Mutating a minibinder against a bacterial methionyl-tRNA formyltransferase-like protein

Target, a methionyl-tRNA formyltransferase-like protein: MDELSRILKVATAGIEWPYFHLNIDGGDPVFRERVYCYELYHQMRNNWPNESEFILNGEIDKSAHPVLRALGADHVKPDLLVHTPGNMAGNYAIIEVKHSTENAGIRKDLNTLDLFVRRVGYRRAIYLIYGQGADANGVEKIMTVAREFHELVPIELWLHHDVGQPASCKISL

Starting binder: QPFTAAEMAREYRKDYARMMRPREAFLEMLEAAGGGPISKAQIEAFLAMLDAIDEEDDDDDDRRRRQ

Predicted structure:
């Protein structure tokens, strides 16, 4: 098991209930992907090796990136990136996080993942689904949207269904 | 352009502080609720704080790009 996959499993296992959903007085539970991502980032940083050529960045703005500007895609903000800043050869992984499995959101995320691997030069694309949508029905919806693409790059689909359990890679799209 | 080791360390510290500020605010909201349900006012205040942080980051980027 590679080091990033090990870190991701340990980190996701440490994410507690409030980061999955919030109980609201007099209302339905609230789900905020940004809150999950802040905790995922925190847990991953706690398990990051002392000596690594890569760093973990969260919610990074790529608006100044020359390749993304040339592609008209400099407005895209990935949830997490694993890379060496300012070094295109050091682009290791892009991670997109999703709670809701709606087709339009899935399509947008798959486009971003494909773009970063194909055009920006990232070596790995990770699509992490957490919560109740991280089940067989959610996987099938994602696979159905993935089939709309003419030639989608390899994307690792990771599922984090249960609090206290590690996420795991179930399939490559 | 590749970052020097010093530039990488600076970016890493900036990224950590930027990501951990809203996490700390979230934990403070949970503590204020004392283990009970979150009020709509609490979550709205938290989301407004997240929006304020986003605007702050955008302004800094725009200012640097103009310089």
């Amino acid at each position: 098991m590679d080091e990033l996959s090990r870190i991701l499993k340990v980190a996701t296992a440490g994410i507690e209930w409030p980061y999955f959903h919030l109980n609201i007085d007099g209302g339905d539970p609230v789900f905020r992907e940004r809150v999950y991502c802040y905790e995922l980032y925190h847990q991953m940083r706690n398990n990051w090796p002392n000596e690594s050529e890569f760093i973990l960045n969260g919610e990074i703005d790529k608006s100044a990136h020359p390749v993304l500007r040339a592609l008209g895609a400099d407005h895209v903000k990935p949830d997490l990136l694993v890379h060496t800043p300012g070094n295109m050869a050091g682009n290791y992984a892009i991670i997109e996080v999703k709670h809701s499995t709606e087709n339009a959101g899935i399509r947008k995320d798959l486009n971003t993942l494909d773009l970063f691997v194909r055009r920006v030069g990232y070596r790995r694309a990770i699509y992490l689904i957490y919560g109740q949508g991280a089940d067989a029905n959610g996987v099938e919806k994602i696979m159905t949207v993935a089939r709309e693409f003419h030639e989608l790059v390899p994307i690792e689909l990771w599922l984090h269904h249960d609090v206290g359990q590690p996420a795991s890679c179930k399939i490559s799209l | 352009q590749p970052f020097t080791a010093a530039e990488m360390a600076r970016e890493y510290r900036k990224d950590y502080a930027r990501m951990m500020r809203p996490r700390e605010a979230f934990l403070e909201m949970l503590e204020a609720a004392g283990g009970g349900p979150i009020s709509k006012a609490q979550i709205e205040a938290f989301l407004a704080m997240l929006d304020a942080i986003d605007e702050e980051d955008d302004d800094d980027d725009d200012r640097r790009r103009r310089q």

All structures and rankings here come from computation, and no affinity was measured.

The first variant was F46E, in the binder's second helix, where the phenylalanine rested against target V35. It ranked far lower than the starting sequence and was dropped. The glutamate hardly reached V35, and binder I38 lost its packing on target I24. A charged side chain was probably a poor substitute for a ring covering a hydrophobic patch.

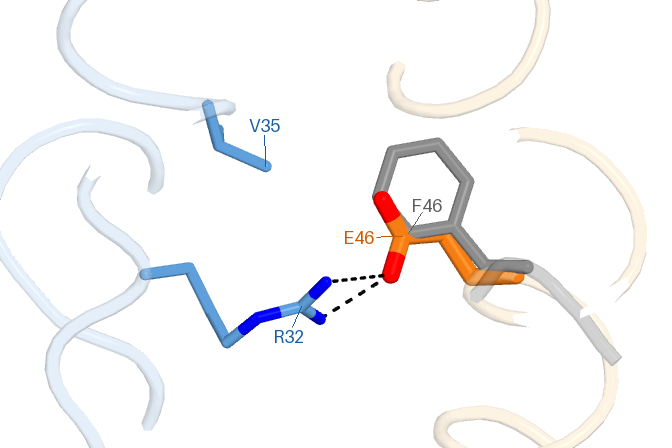
F46E beside target R32 and V35, with the old side chain in gray, the new one in orange and target residues in blue. Each close-up shows one of several predicted models, with close polar atoms joined by dashes; the description keeps to bonds found in a majority of the models.

R23S came with I38Q. Binder R23, in the first helix, formed a salt bridge with target E39 and a hydrogen bond to H42. Binder I38, in the loop between the helices, lay against target I24 and made backbone hydrogen bonds with N23 and D25. The pair ranked far lower, and no reliable binding mode was predicted. Losing a charge pair and a hydrophobic anchor together may explain this, but their shares cannot be separated.

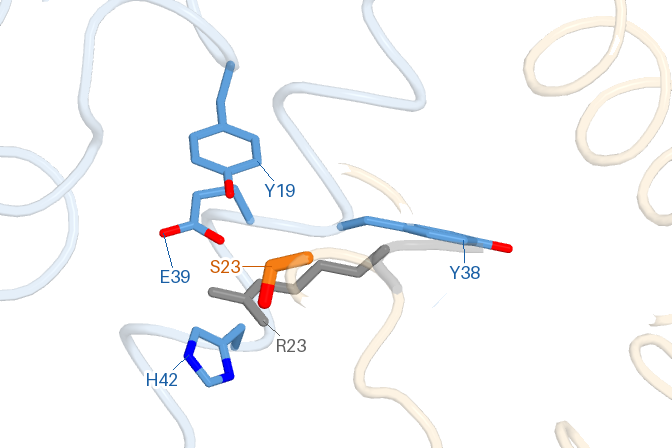
R23S with target Y19, Y38, E39 and H42.

I43Y replaced a second-helix isoleucine that touched target I24. This variant ranked higher and became the parent sequence. The tyrosine kept I24, reached target L22 and V30, and hydrogen bonded to R32, while binder I38 also picked up L22. The larger ring likely covered more of this hydrophobic loop, with its hydroxyl suiting the polar edge.

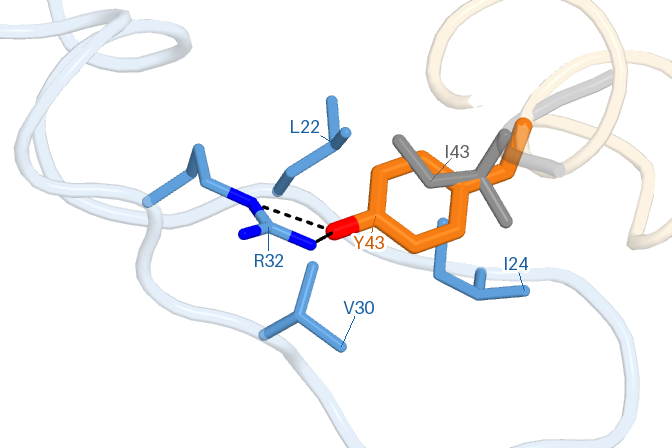
I43Y among target L22, I24, V30 and R32.

Next were D15Q and R23M, both in the first helix. Binder D15 hydrogen bonded to target Y41, N57 and the G58 backbone, and R23 engaged target E39 and H42. The result ranked lower than the parent. The binder shifted, Q15 turned to target D61, and M23 settled against target R34, V35 and Y38. Binder Y12 also came away from target R45 and I55. The new contacts apparently did not make up for the lost ones, though either mutation could have been responsible.

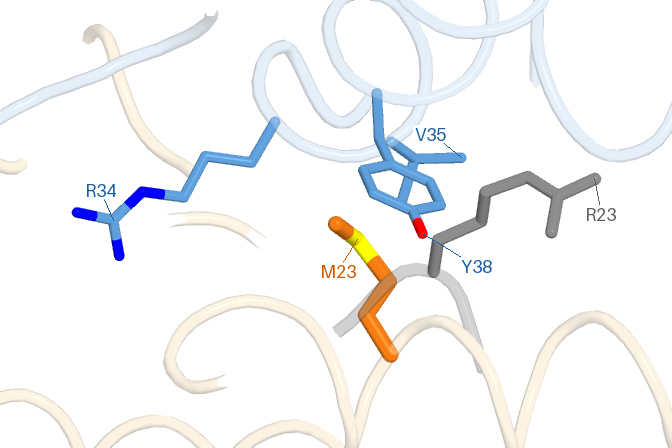
R23M near target R34, V35 and Y38, with the old binder laid onto the new pose.

K40F and D58Y changed the second helix, where K40 only grazed target I24 and D25, and D58 had no stable partner. The ranking stayed about level, so the parent was kept. F40 merely brushed target I24 and Y58 found no lasting contact, suggesting that neither ring had much surface within reach.

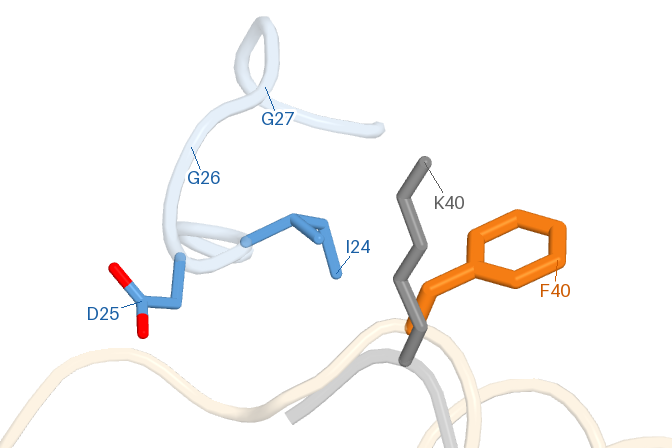
K40F near target I24, D25, G26 and G27.

K40Q then changed the same peripheral lysine on its own. It ranked about the same as the parent and was not kept. The glutamine just skimmed target I24, so the lysine's charge probably contributed little despite the nearby target D25.

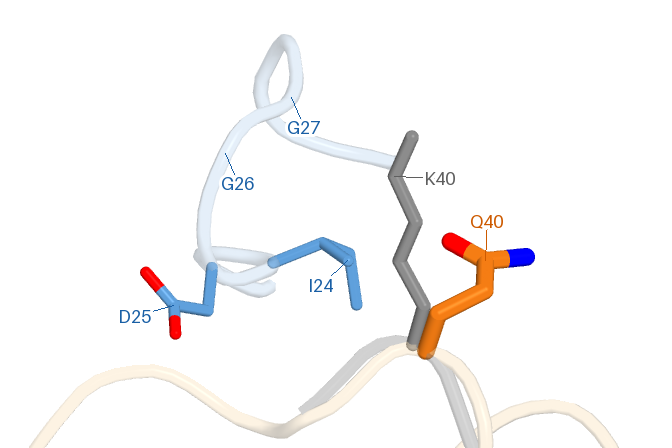
K40Q alongside target I24, D25, G26 and G27.

Y12L and R18Y both fell in the first helix. Binder Y12 packed against target R45, I55 and L56 and hydrogen bonded to R45, W48 and the L56 backbone, while R18 bonded to the target G58 backbone. This combination ranked lower. In a shifted pose, L12 retained only target I55 and Y18 leaned on target E59. Leucine has neither tyrosine's reach nor its hydroxyl, a plausible cause, although R18Y may have contributed.

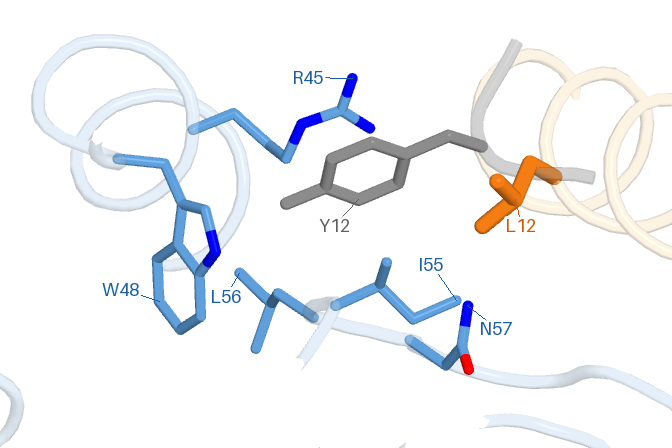
Y12L with target R45, W48, I55, L56 and N57.

F26V and L50E altered one residue in each helix. Binder F26 sat against target P18, Y19, L22 and V35, and L50 against target Y38. Together they ranked higher, giving a new parent that also carried I43Y. V26 kept target Y19 and V35, while E50 formed a salt bridge with target R32 and a hydrogen bond to Y38. The binder moved, bringing its N-terminus onto target S52 and E53. Glutamate probably suited the basic surroundings, and the smaller valine may have allowed the movement, but neither was tested alone.

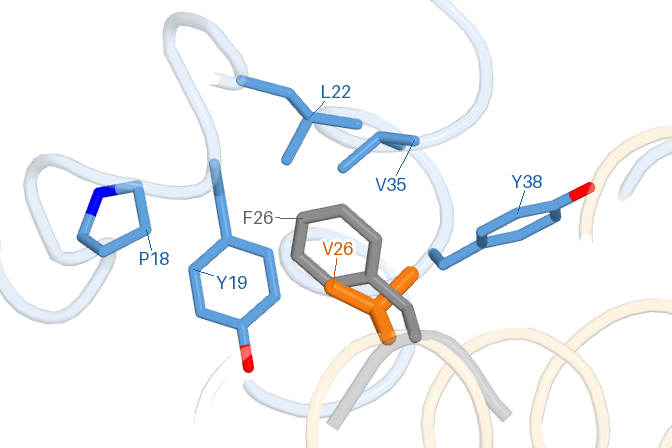
F26V among target P18, Y19, L22, V35 and Y38.

M19L was combined with F46W. Binder M19, in the first helix, touched target Y38, Y41, G58 and E59, and F46 still covered target V35. The variant ranked far lower. L19 kept the same partners and W46 added target Y38, although binder E50 lost its hydrogen bond to that tyrosine. The contacts do not explain so large a drop. A branched leucine or bulky tryptophan may simply have fitted poorly.

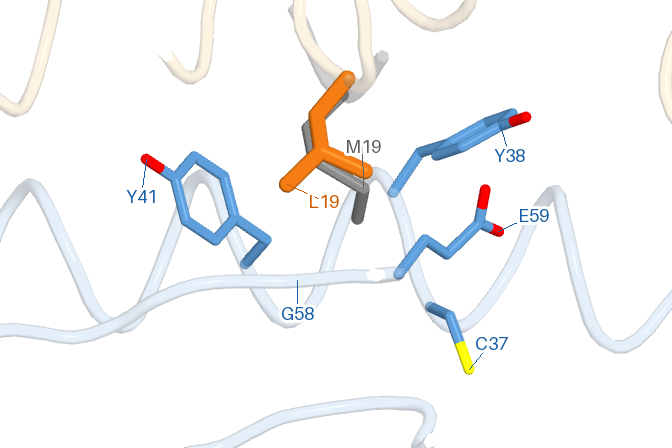
M19L with target C37, Y38, Y41, G58 and E59.

L27Q changed a first-helix residue at the fringe of target Y19, and R66W a C-terminal residue that touched target A64. The ranking was essentially unchanged, and neither was carried forward. Q27 remained marginal, W66 lay against target P66, and the binder's N-terminus traded target S52 and E53 for G86. Contacts at the chain ends seemed to count for little.

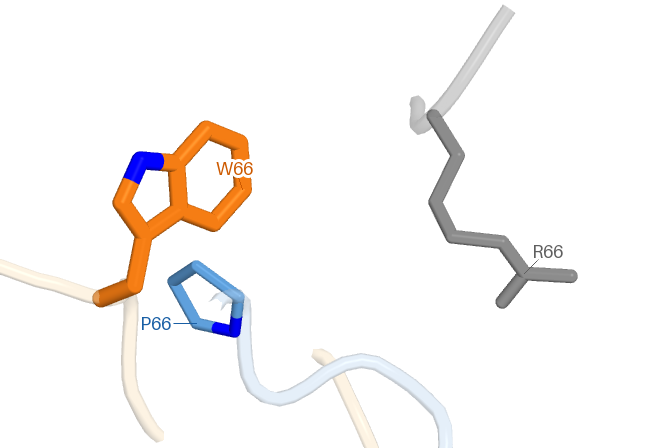
R66W beside target P66, with the old binder laid onto the new pose.

K40Q was tried again in the current parent, where the lysine barely reached target I24. It ranked level with that parent, which stayed in place. Q40 only skirted target I24 and D25, again suggesting a position outside the working interface.

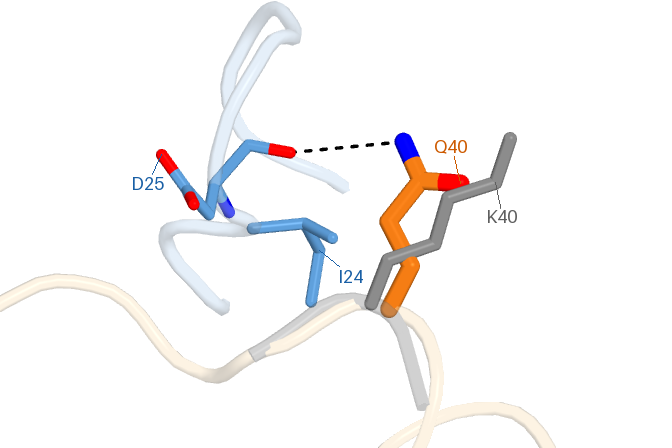
K40Q near target I24 and D25.

L27V shortened the binder leucine that brushed target Y19. It made no real difference to the ranking and was left out. The valine touched Y19 just as lightly, so there was probably little packing to lose.

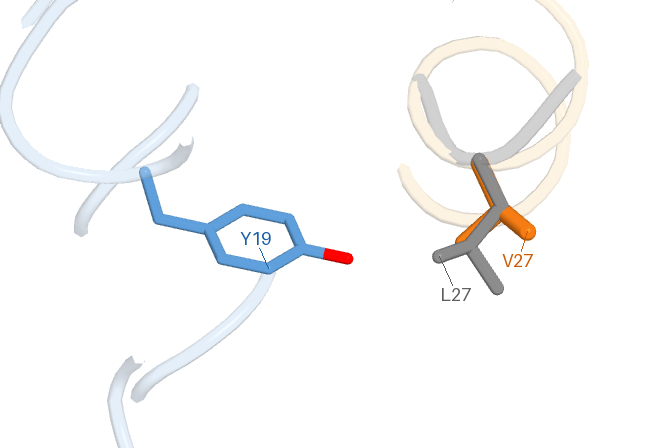
L27V next to target Y19.

E11D shortened a first-helix glutamate lying against target I55. This variant ranked about even with the parent and was not adopted. The aspartate kept I55 and added a hydrogen bond to target N57. An exposed hydrogen bond competes with water, which may be why it brought no clear benefit.

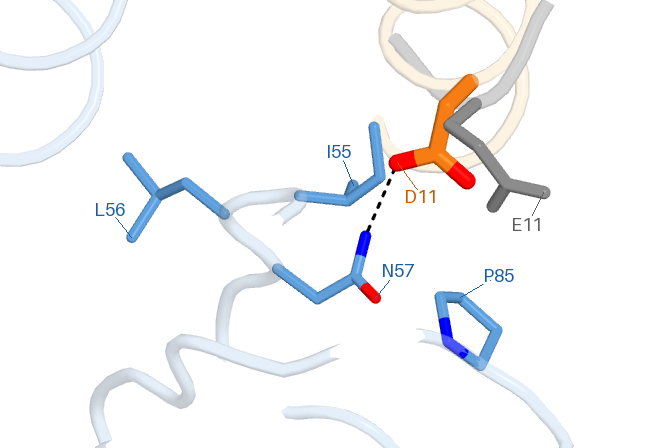
E11D with target I55, L56, N57 and P85.

P2L came with M19A. Binder P2, near the N-terminus, touched target S52, and M19 spanned target Y38, Y41, G58 and E59. The two ranked lower. The pose changed, L2 had no consistent partner, and A19 reached only target Y41. Lost packing at position 19 is the likelier cause, since the P2 contact had disappeared in earlier variants without penalty, but M19A was not isolated.

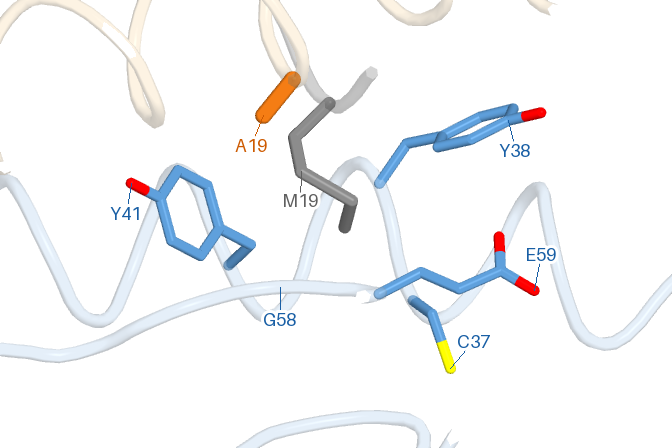
M19A with target C37, Y38, Y41, G58 and E59.

E11N and R18N removed two charges from the first helix, where E11 touched target I55 and R18 bonded to the target G58 backbone. The ranking held roughly steady, and the parent was retained. N11 still met I55, while N18 only grazed target Y38 and E59. Neither charge appeared essential, which hints that Y12L mattered more than R18Y in their earlier pairing.

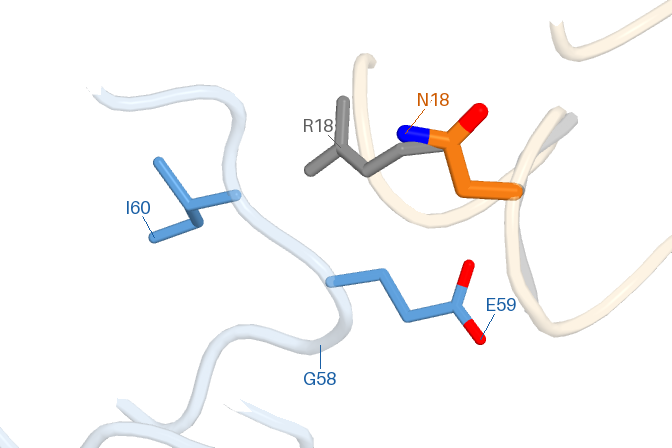
R18N near target G58, E59 and I60.

D15F and P22G both lay in the first helix. Binder D15 held its hydrogen bonds to target Y41, N57 and G58, and P22 rested on target Y38. This pair ranked higher and became the parent. As the binder shifted, F15 packed against target Y41, N57, G58, E59 and L80, G22 hardly touched Y38, and binder Y12 regained target I55. The ring may have filled this site better than either aspartate or glutamine, without the cost of burying a polar group. Removing a mid-helix proline could also have relieved strain, so the credit belongs to the pair.

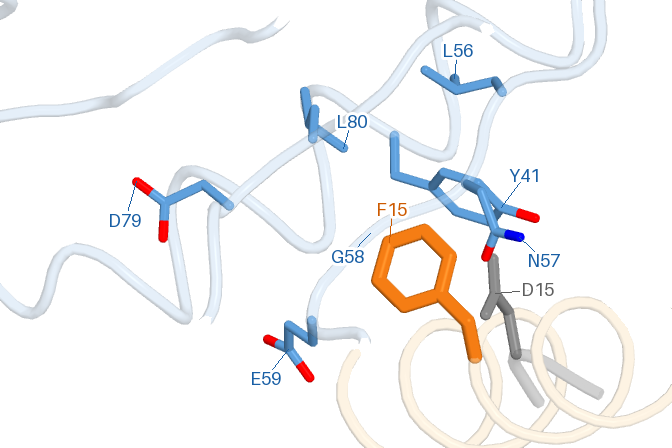
D15F among target Y41, L56, N57, G58, E59, D79 and L80.

A9L enlarged a first-helix alanine that had no regular contact with the target. It ranked much like the parent and was not kept. The leucine reached target P85, but that contact was probably too peripheral to matter.

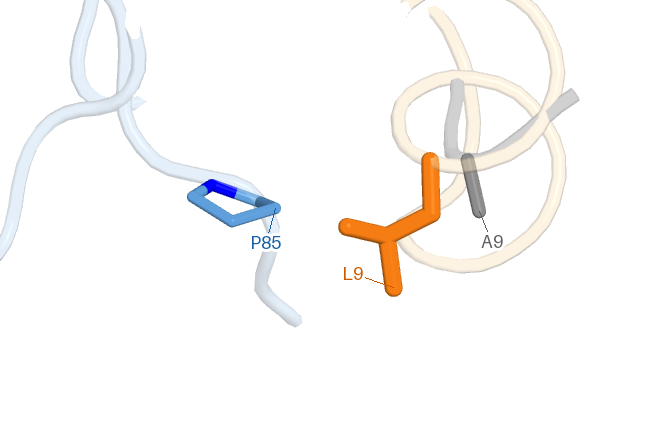
A9L beside target P85.

The best design carried D15F, P22G, F26V, I43Y and L50E. It ranked far higher than the starting binder, and its interface was predicted with confidence.

Final binder: QPFTAAEMAREYRKFYARMMRGREAVLEMLEAAGGGPISKAQYEAFLAMEDAIDEEDDDDDDRRRRQ

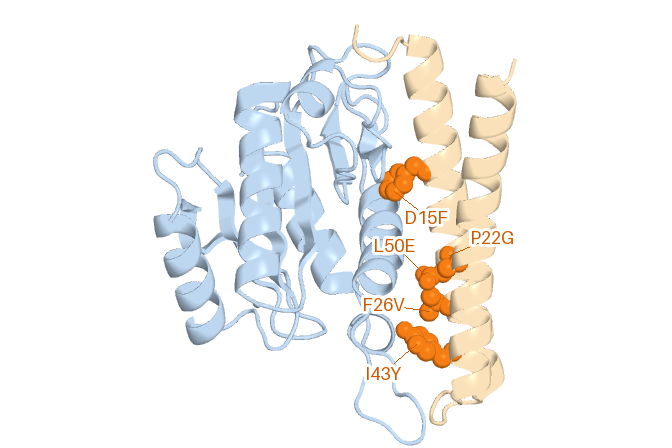
The final complex, with the target in pale blue, the binder in pale orange and the side chains that differ from the start as orange spheres.

For this target, the predictions favor hydrophobic packing from both binder helices, bordered by well-matched charges. On the first helix, that means tyrosine at 12 against target R45, I55 and L56, phenylalanine at 15 between target Y41 and L80, and methionine at 19 against target Y38 and Y41. Arginine at 23 pairs with target E39, and a small valine suffices at 26 beside target Y19 and V35. Glycine at 22 was favored together with F15. Most of these preferences come from paired mutations and are correspondingly tentative.

In the loop and second helix, the predictions favor I38 and Y43 over target L22 and I24, phenylalanine at 46 on target V35, and glutamate at 50 beside target R32 and Y38. Binder D54 also pairs with target R34, though it was never varied.

The clearest thing to avoid is glutamate at 46. Variants that replaced binder Y12, M19 or R23, or put tryptophan at 46, also ranked lower, each alongside another mutation. The substitutions tried at binder positions 9, 11, 27, 40, 58 and 66 had little effect, so an extra contact at the rim is not by itself expected to strengthen binding.